Student: What is the target, and where does the binder sit?

Tutor: It is bacterial phosphoribosylglycinamide formyltransferase, an enzyme of purine synthesis. An 85-residue minibinder lies across a site formed mostly by loops and helices. All structures and binding effects here are computed rather than measured, and may be mistaken.

Student: The target sequence is: MSESKKISVGILGSTRGSALRPIVDAWQQGELGVDLSVVISNRKSAGILEYAREQGIPAIRVSAKDRDREEFDREVSNQLRQHGVQIVLMIGYMRIVSPPFVEEWRGRLLNIHPSLLPRHGGLMDLDVHRSVLEAGDAESGCTLHLAEEEVDAGRIVLQKTCPVVPGETPESLKAKVQELEAESFLELLRNPREFLDIAE

The starting binder, our first parent sequence, is: MEPDTNIELPFEDEESGDDPGVIYVDIGDDGADIYLEVDDYDELDDEVEKFLKSKGIERIKDLTEEDVEEYEEELKEIARRVRRR

Structure prediction before any mutation:
């Protein structure tokens, strides 16, 4: 009884979500201040769902068939609520969330972008890293931020930086930034109330 | 940790008049992902897996860099069909 109830985290993803692996490792070692309560995908074959099942985490596929974006997001919210989720992390989530979803999860819906926002927003994947290199930036990094209706525009929760070195390619920069993304998620999840106003 | 292999397959679809697209394939130690900007990923996955199984590749996650090079044009044609809906 000496332990407070851990914050419940739900994860949305559409891909393998490789950043989930270090998160699960740290969670299983007792290093995080959260519980991983559910992984939800729009995609029945998403690697992140298969991984969640292997790790004993509830894994749910919500079909987009015959649902508009708001209908789809309502079902995702239903599933998140049924699992007691307090923080939502988007890890490789390929859907744009609807305004009602953003409003329901305001202040506890997080995305990570592979640049030092506000620079190089509105791009994805290698296009972000090409934009950094084309701009001649001396540094790059990632931004963990609250999601809002405007893409890449919410309050910055964490940023981590790395140098851009001579001979850097979009691919080598992507790999460096992905490590920073994993580190950013881990820092948040060790002490989530340090960064977010989450109800007791 | 080894970096993923990242492959981009740009394609055009003059018949539909759609903007050019890109198939993204990411290959890492935990398997492969394939994606592009579509509404129905299940249709994409179904079509890609059907094709791959015809070539002895059981699942998308089993794709290798050599497979992508070998079947680049077929993957692009699947992407065109799925985007056309």

Does Leu44Trp in the binder strengthen or weaken the complex?

Tutor: It is predicted to strengthen it, so this candidate becomes the parent sequence. Position 44, in the first helix, has no lasting target contact with either side chain. Elsewhere, binder Asp33 gains a salt bridge to target Arg43 and binder Asp42 a hydrogen bond to target Ser63, while some contacts with target Thr15 and Arg16 go. Any benefit from the larger ring seems indirect.

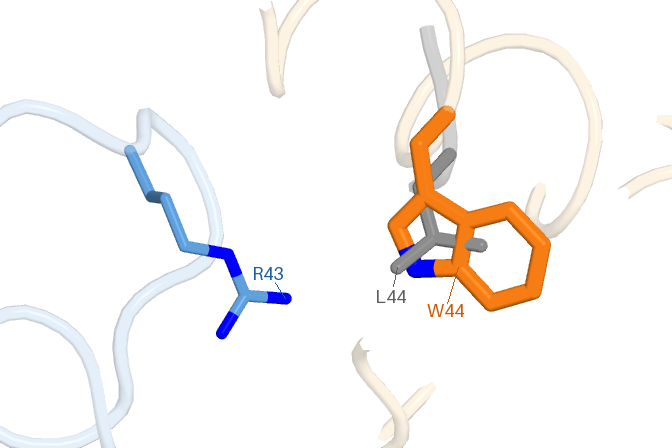
Leu44Trp and target Arg43, with the old side chain gray, the new one orange and the target blue. In every panel, a dashed line is a polar contact in that particular model; the text counts only contacts that most of the models share.

Student: Does Asn6Asp reduce the binder's affinity?

Tutor: Yes, predicted affinity falls, and the parent sequence stays. In the first strand, Asn6 rests against target Leu126 and hydrogen-bonds to target Lys174. Aspartate forms a salt bridge with that lysine, but loses the packing and puts negative charge near target Asp125. In this parent sequence, the trade appears unfavorable.

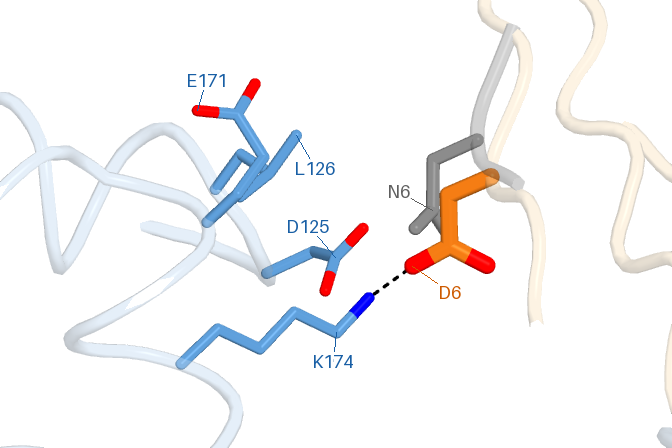
Asn6Asp with target Asp125, Leu126 and Lys174.

Student: Does Asp33Gln weaken or strengthen the binder's grip?

Tutor: It greatly weakens the modelled grip and is dropped. Asp33, in the third strand, pairs with target Arg43. Glutamine is longer and neutral, so it cannot make that salt bridge. This may explain the loss, though the candidate cannot be placed reliably on the target.

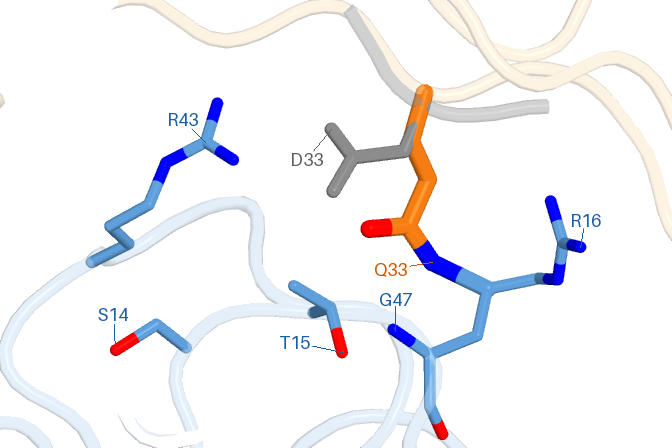
Asp33Gln with target Thr15, Arg16 and Arg43.

Student: With Glu8Tyr/Leu36Ile, would the complex be more or less stable?

Tutor: Much more stable, by prediction, and both changes join the parent sequence. Glu8, in the first strand, has a salt bridge to target Arg130 but lies near the target's negative Asp127. Tyrosine instead lies against target Met124 and Asp125, and binder Pro3 and Asp4 gain contacts too. Loop position 36 stays clear of the target either way. Replacing mixed charge interactions with ring packing plausibly helps, but the two changes are not separated.

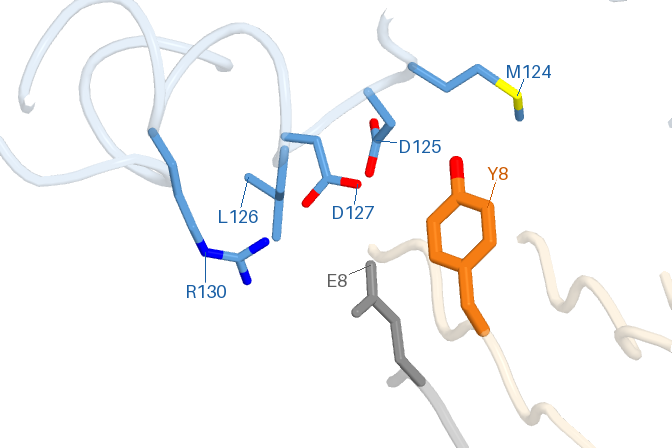
Glu8Tyr with target Met124, Asp125, Asp127 and Arg130.

Student: What would you expect from Asn6Asp/Glu12Val?

Tutor: Expect much weaker binding, so neither is kept. Asp6 again pairs with target Lys174 close to target Asp125, while binder Pro3 and Asp4 lose their new contacts. Position 12, also in the first strand, has no stable target contact before or after. This candidate alone cannot show which change is responsible.

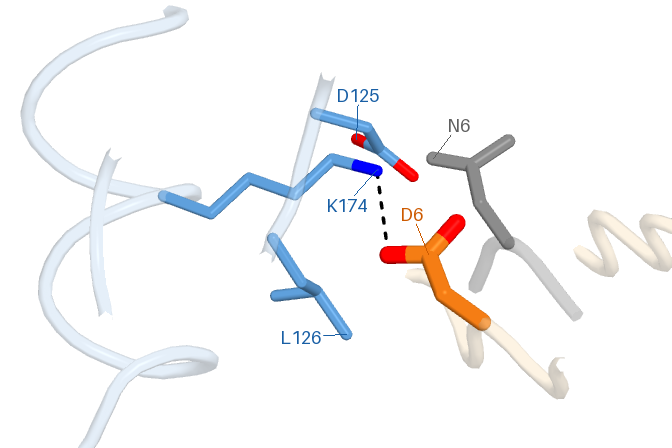
Asn6Asp with target Asp125, Leu126 and Lys174.

Student: Does Glu2Lys/Asn6Asp strengthen or weaken the complex?

Tutor: Neither, in the prediction, and the parent sequence stands. The charge reversal at loop position 2 involves no persistent target contact. Asp6 keeps the asparagine's packing against target Asp125, and its attraction to target Lys174 may offset repulsion from that aspartate.

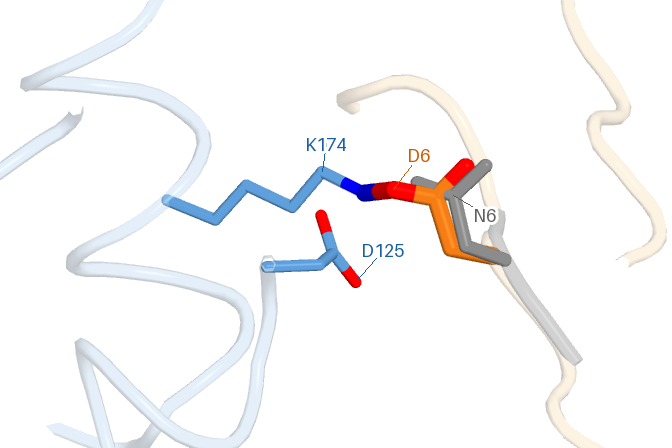
Asn6Asp with target Asp125 and Lys174.

Student: Does Asn6Asp alone reduce the affinity of the current parent sequence?

Tutor: No, predicted affinity stays about level, and Asn6 is retained. The hydrogen bond to target Lys174 again becomes a salt bridge beside a like charge. Unlike earlier, Asn6 has no packing with target Leu126 to lose, which may explain the difference. The result also implicates Glu12Val, alone or in combination, in its candidate's decline, although no direct contact explains why.

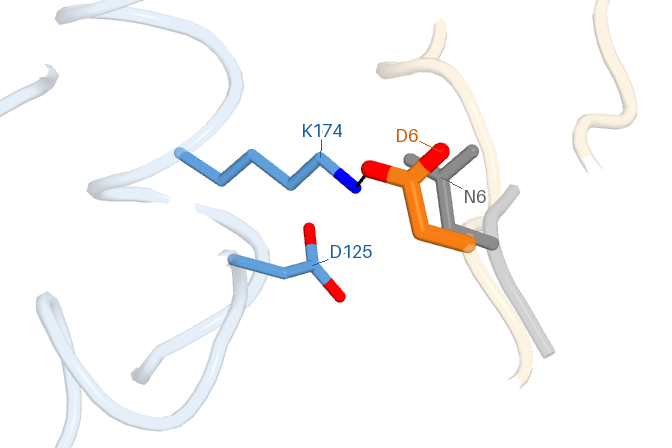
Asn6Asp beside target Asp125 and Lys174.

Student: Does Asn6Asp/Asp18Glu loosen or tighten the grip?

Tutor: Neither, the computed grip is essentially unchanged, so the pair is not adopted. Asp6 meets the same opposing charges, target Lys174 and Asp125, and neither acid at loop position 18 engages the target. Binder Asp40 gains packing against target Lys65, with no evident benefit.

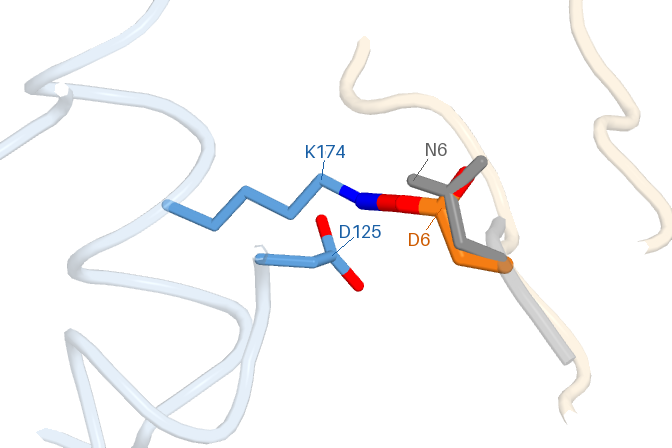
Asn6Asp near target Asp125 and Lys174.

Student: If Tyr35Ile went in, would the complex be more or less stable?

Tutor: Far less stable in the model, so tyrosine stays. From the third strand, Tyr35 fits against target Ser14, Thr15, Arg43 and Met94. Isoleucine reaches only Met94. A short, branched side chain apparently cannot span these loops as the ring does, and new contacts at binder Tyr8 do not compensate.

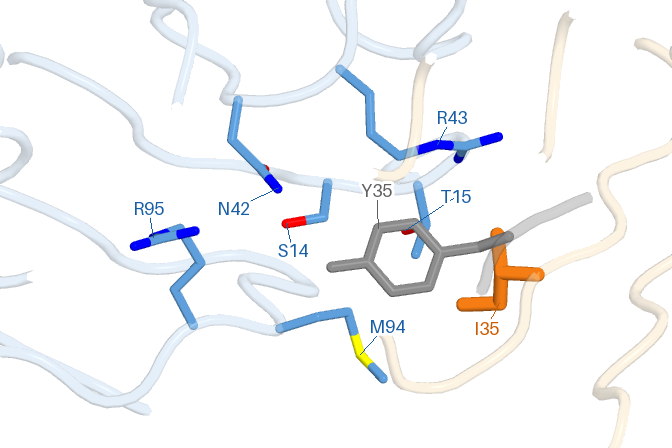
Tyr35Ile with target Ser14, Thr15, Arg43 and Met94.

Student: What should I expect from Asp33Asn?

Tutor: Expect much weaker binding, and the change is discarded. In this parent sequence, Asp33 touches target Thr15, forms a salt bridge with target Arg43 and hydrogen-bonds to the backbone of target Gly47. Asparagine keeps the threonine contact, but only hydrogen-bonds to the arginine and loses the backbone bond, and the binder shifts. Since the two side chains are similar in size, charge probably matters here.

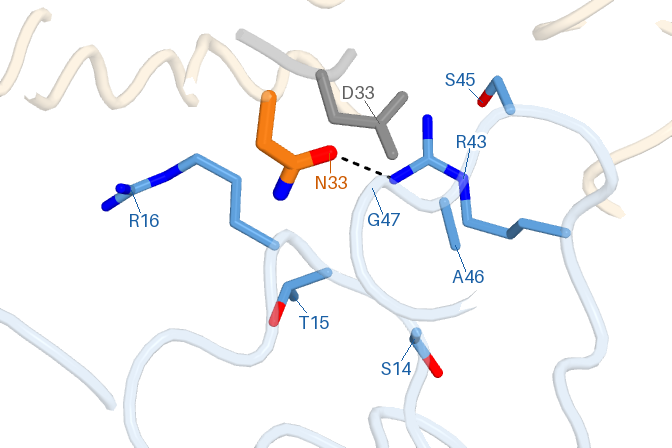
Asp33Asn with target Thr15, Arg43 and Gly47.

Student: Does Tyr24His/Asp30Asn strengthen or weaken the complex?

Tutor: It is predicted to weaken it sharply, so neither is carried forward. Tyr24, in the second strand, rests on target Thr15, whereas histidine only grazes target Asp125. Loop residue Asp30 has salt bridges to target Arg16 and Arg21, while asparagine offers just a hydrogen bond to the first and packing against the second. The binder also moves. Lost packing, lost charge or both could be responsible.

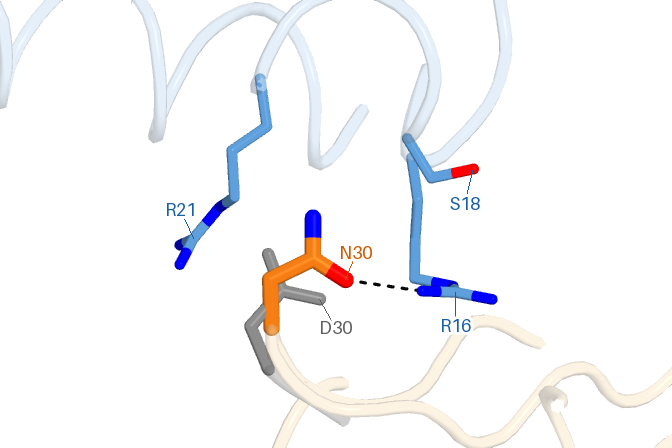
Asp30Asn with target Arg16, Ser18 and Arg21.

Student: Does Asn6Glu/Tyr8Arg reduce affinity?

Tutor: Yes, predicted affinity drops steeply, and the parent sequence is unchanged. Glu6 pairs with target Lys174 but sits near target Asp125. Arg8 gives up the tyrosine's packing and pairs with target Asp127, close to target Arg130. Each new salt bridge thus comes with a repulsion, and the binder shifts. This mixed patch may suit neutral side chains, though neither change can be blamed alone.

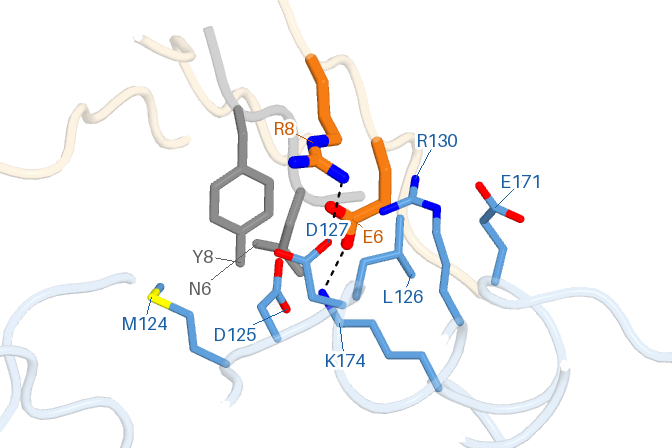
Asn6Glu/Tyr8Arg with target Met124, Asp125, Asp127, Arg130 and Lys174.

Student: Does Asp33Leu weaken or strengthen the grip?

Tutor: It severely weakens the predicted grip and is rejected. No dependable bound arrangement emerges. Leucine's nonpolar side chain can neither pair with target Arg43 nor hydrogen-bond to target Gly47, which is the likely cost.

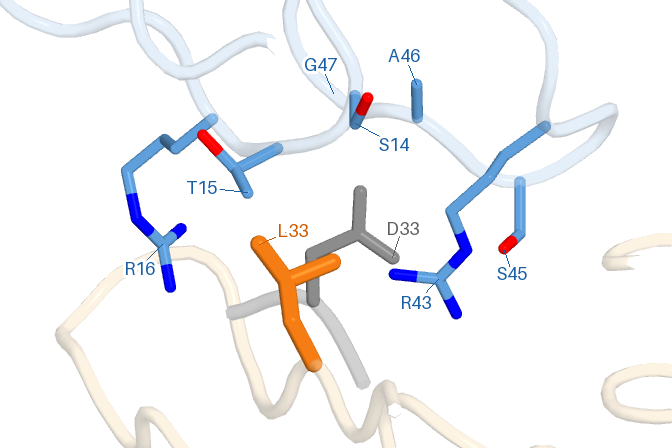
Asp33Leu with target Thr15, Arg43 and Gly47.

Student: Would Asp33Glu/Tyr41Glu make the complex more or less stable?

Tutor: Much less stable, as computed, so both are left out. Glu33 keeps the aspartate's partners and adds target Arg16, but neighboring binder Gly31 and Ile34 lose backbone hydrogen bonds to the target. In the first helix, Tyr41 lies against target Asn42, Arg43 and Ala64 and hydrogen-bonds to target Arg95. Glutamate holds on to Asn42 and forms a salt bridge with Arg95, but loses the other packing. Extra length at 33 or the missing ring at 41 could each contribute.

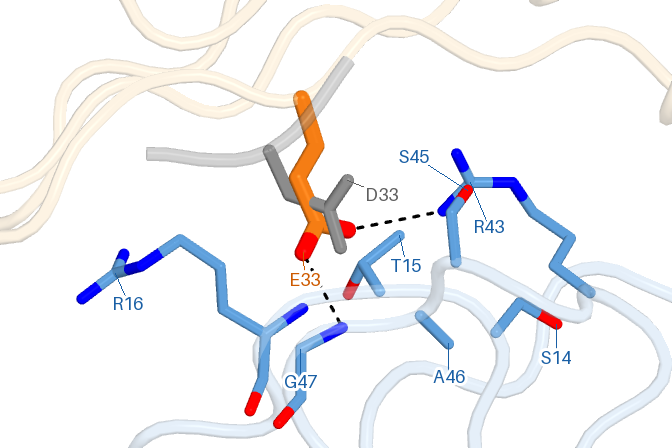
Asp33Glu with target Thr15, Arg16, Arg43 and Gly47.

Student: What would you expect from Asp18Glu alone?

Tutor: Expect roughly unchanged binding, so the parent sequence stays. The change lengthens a loop side chain while preserving its charge, and neither version makes sustained contact with the target.

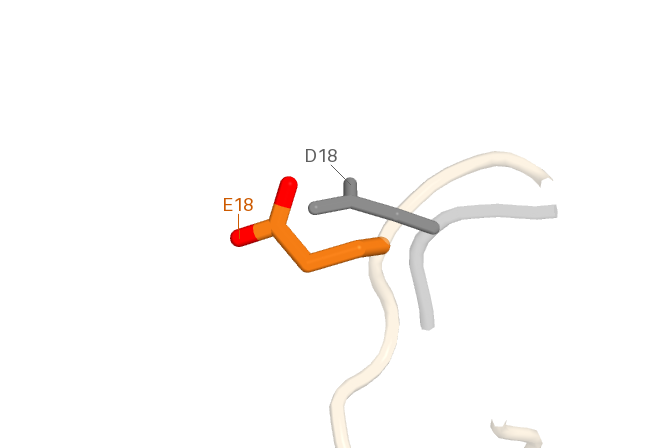
Asp18Glu, with no target residue near enough to be drawn.

Student: Which candidate is best overall?

Tutor: The one carrying Glu8Tyr/Leu36Ile/Leu44Trp, predicted to bind far better than the start. Its sequence is: MEPDTNIYLPFEDEESGDDPGVIYVDIGDDGADIYIEVDDYDEWDDEVEKFLKSKGIERIKDLTEEDVEEYEEELKEIARRVRRR

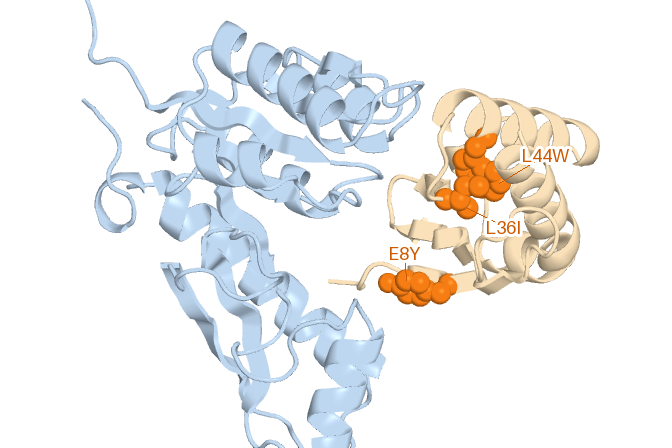
The final complex, with the target pale blue, the binder pale orange and the side chains changed by Glu8Tyr/Leu36Ile/Leu44Trp as orange spheres.

Student: What does this target want from a binder?

Tutor: The predictions favor acids facing its arginine-rich loops and aromatic rings packed alongside. The clearest cases are binder Asp33, paired with target Arg43, and binder Tyr35, spanning target Thr15, Arg43 and Met94. Paired changes suggest, less firmly, keeping binder Asp30 against target Arg16 and Arg21, and tyrosines at binder positions 8, 24 and 41. Tryptophan at binder position 44 appears to help indirectly.

They argue against neutralizing Asp33, replacing interface rings with smaller or charged side chains, and counting on a new salt bridge where a like charge lies next door, as it does around target Asp125 and Lys174.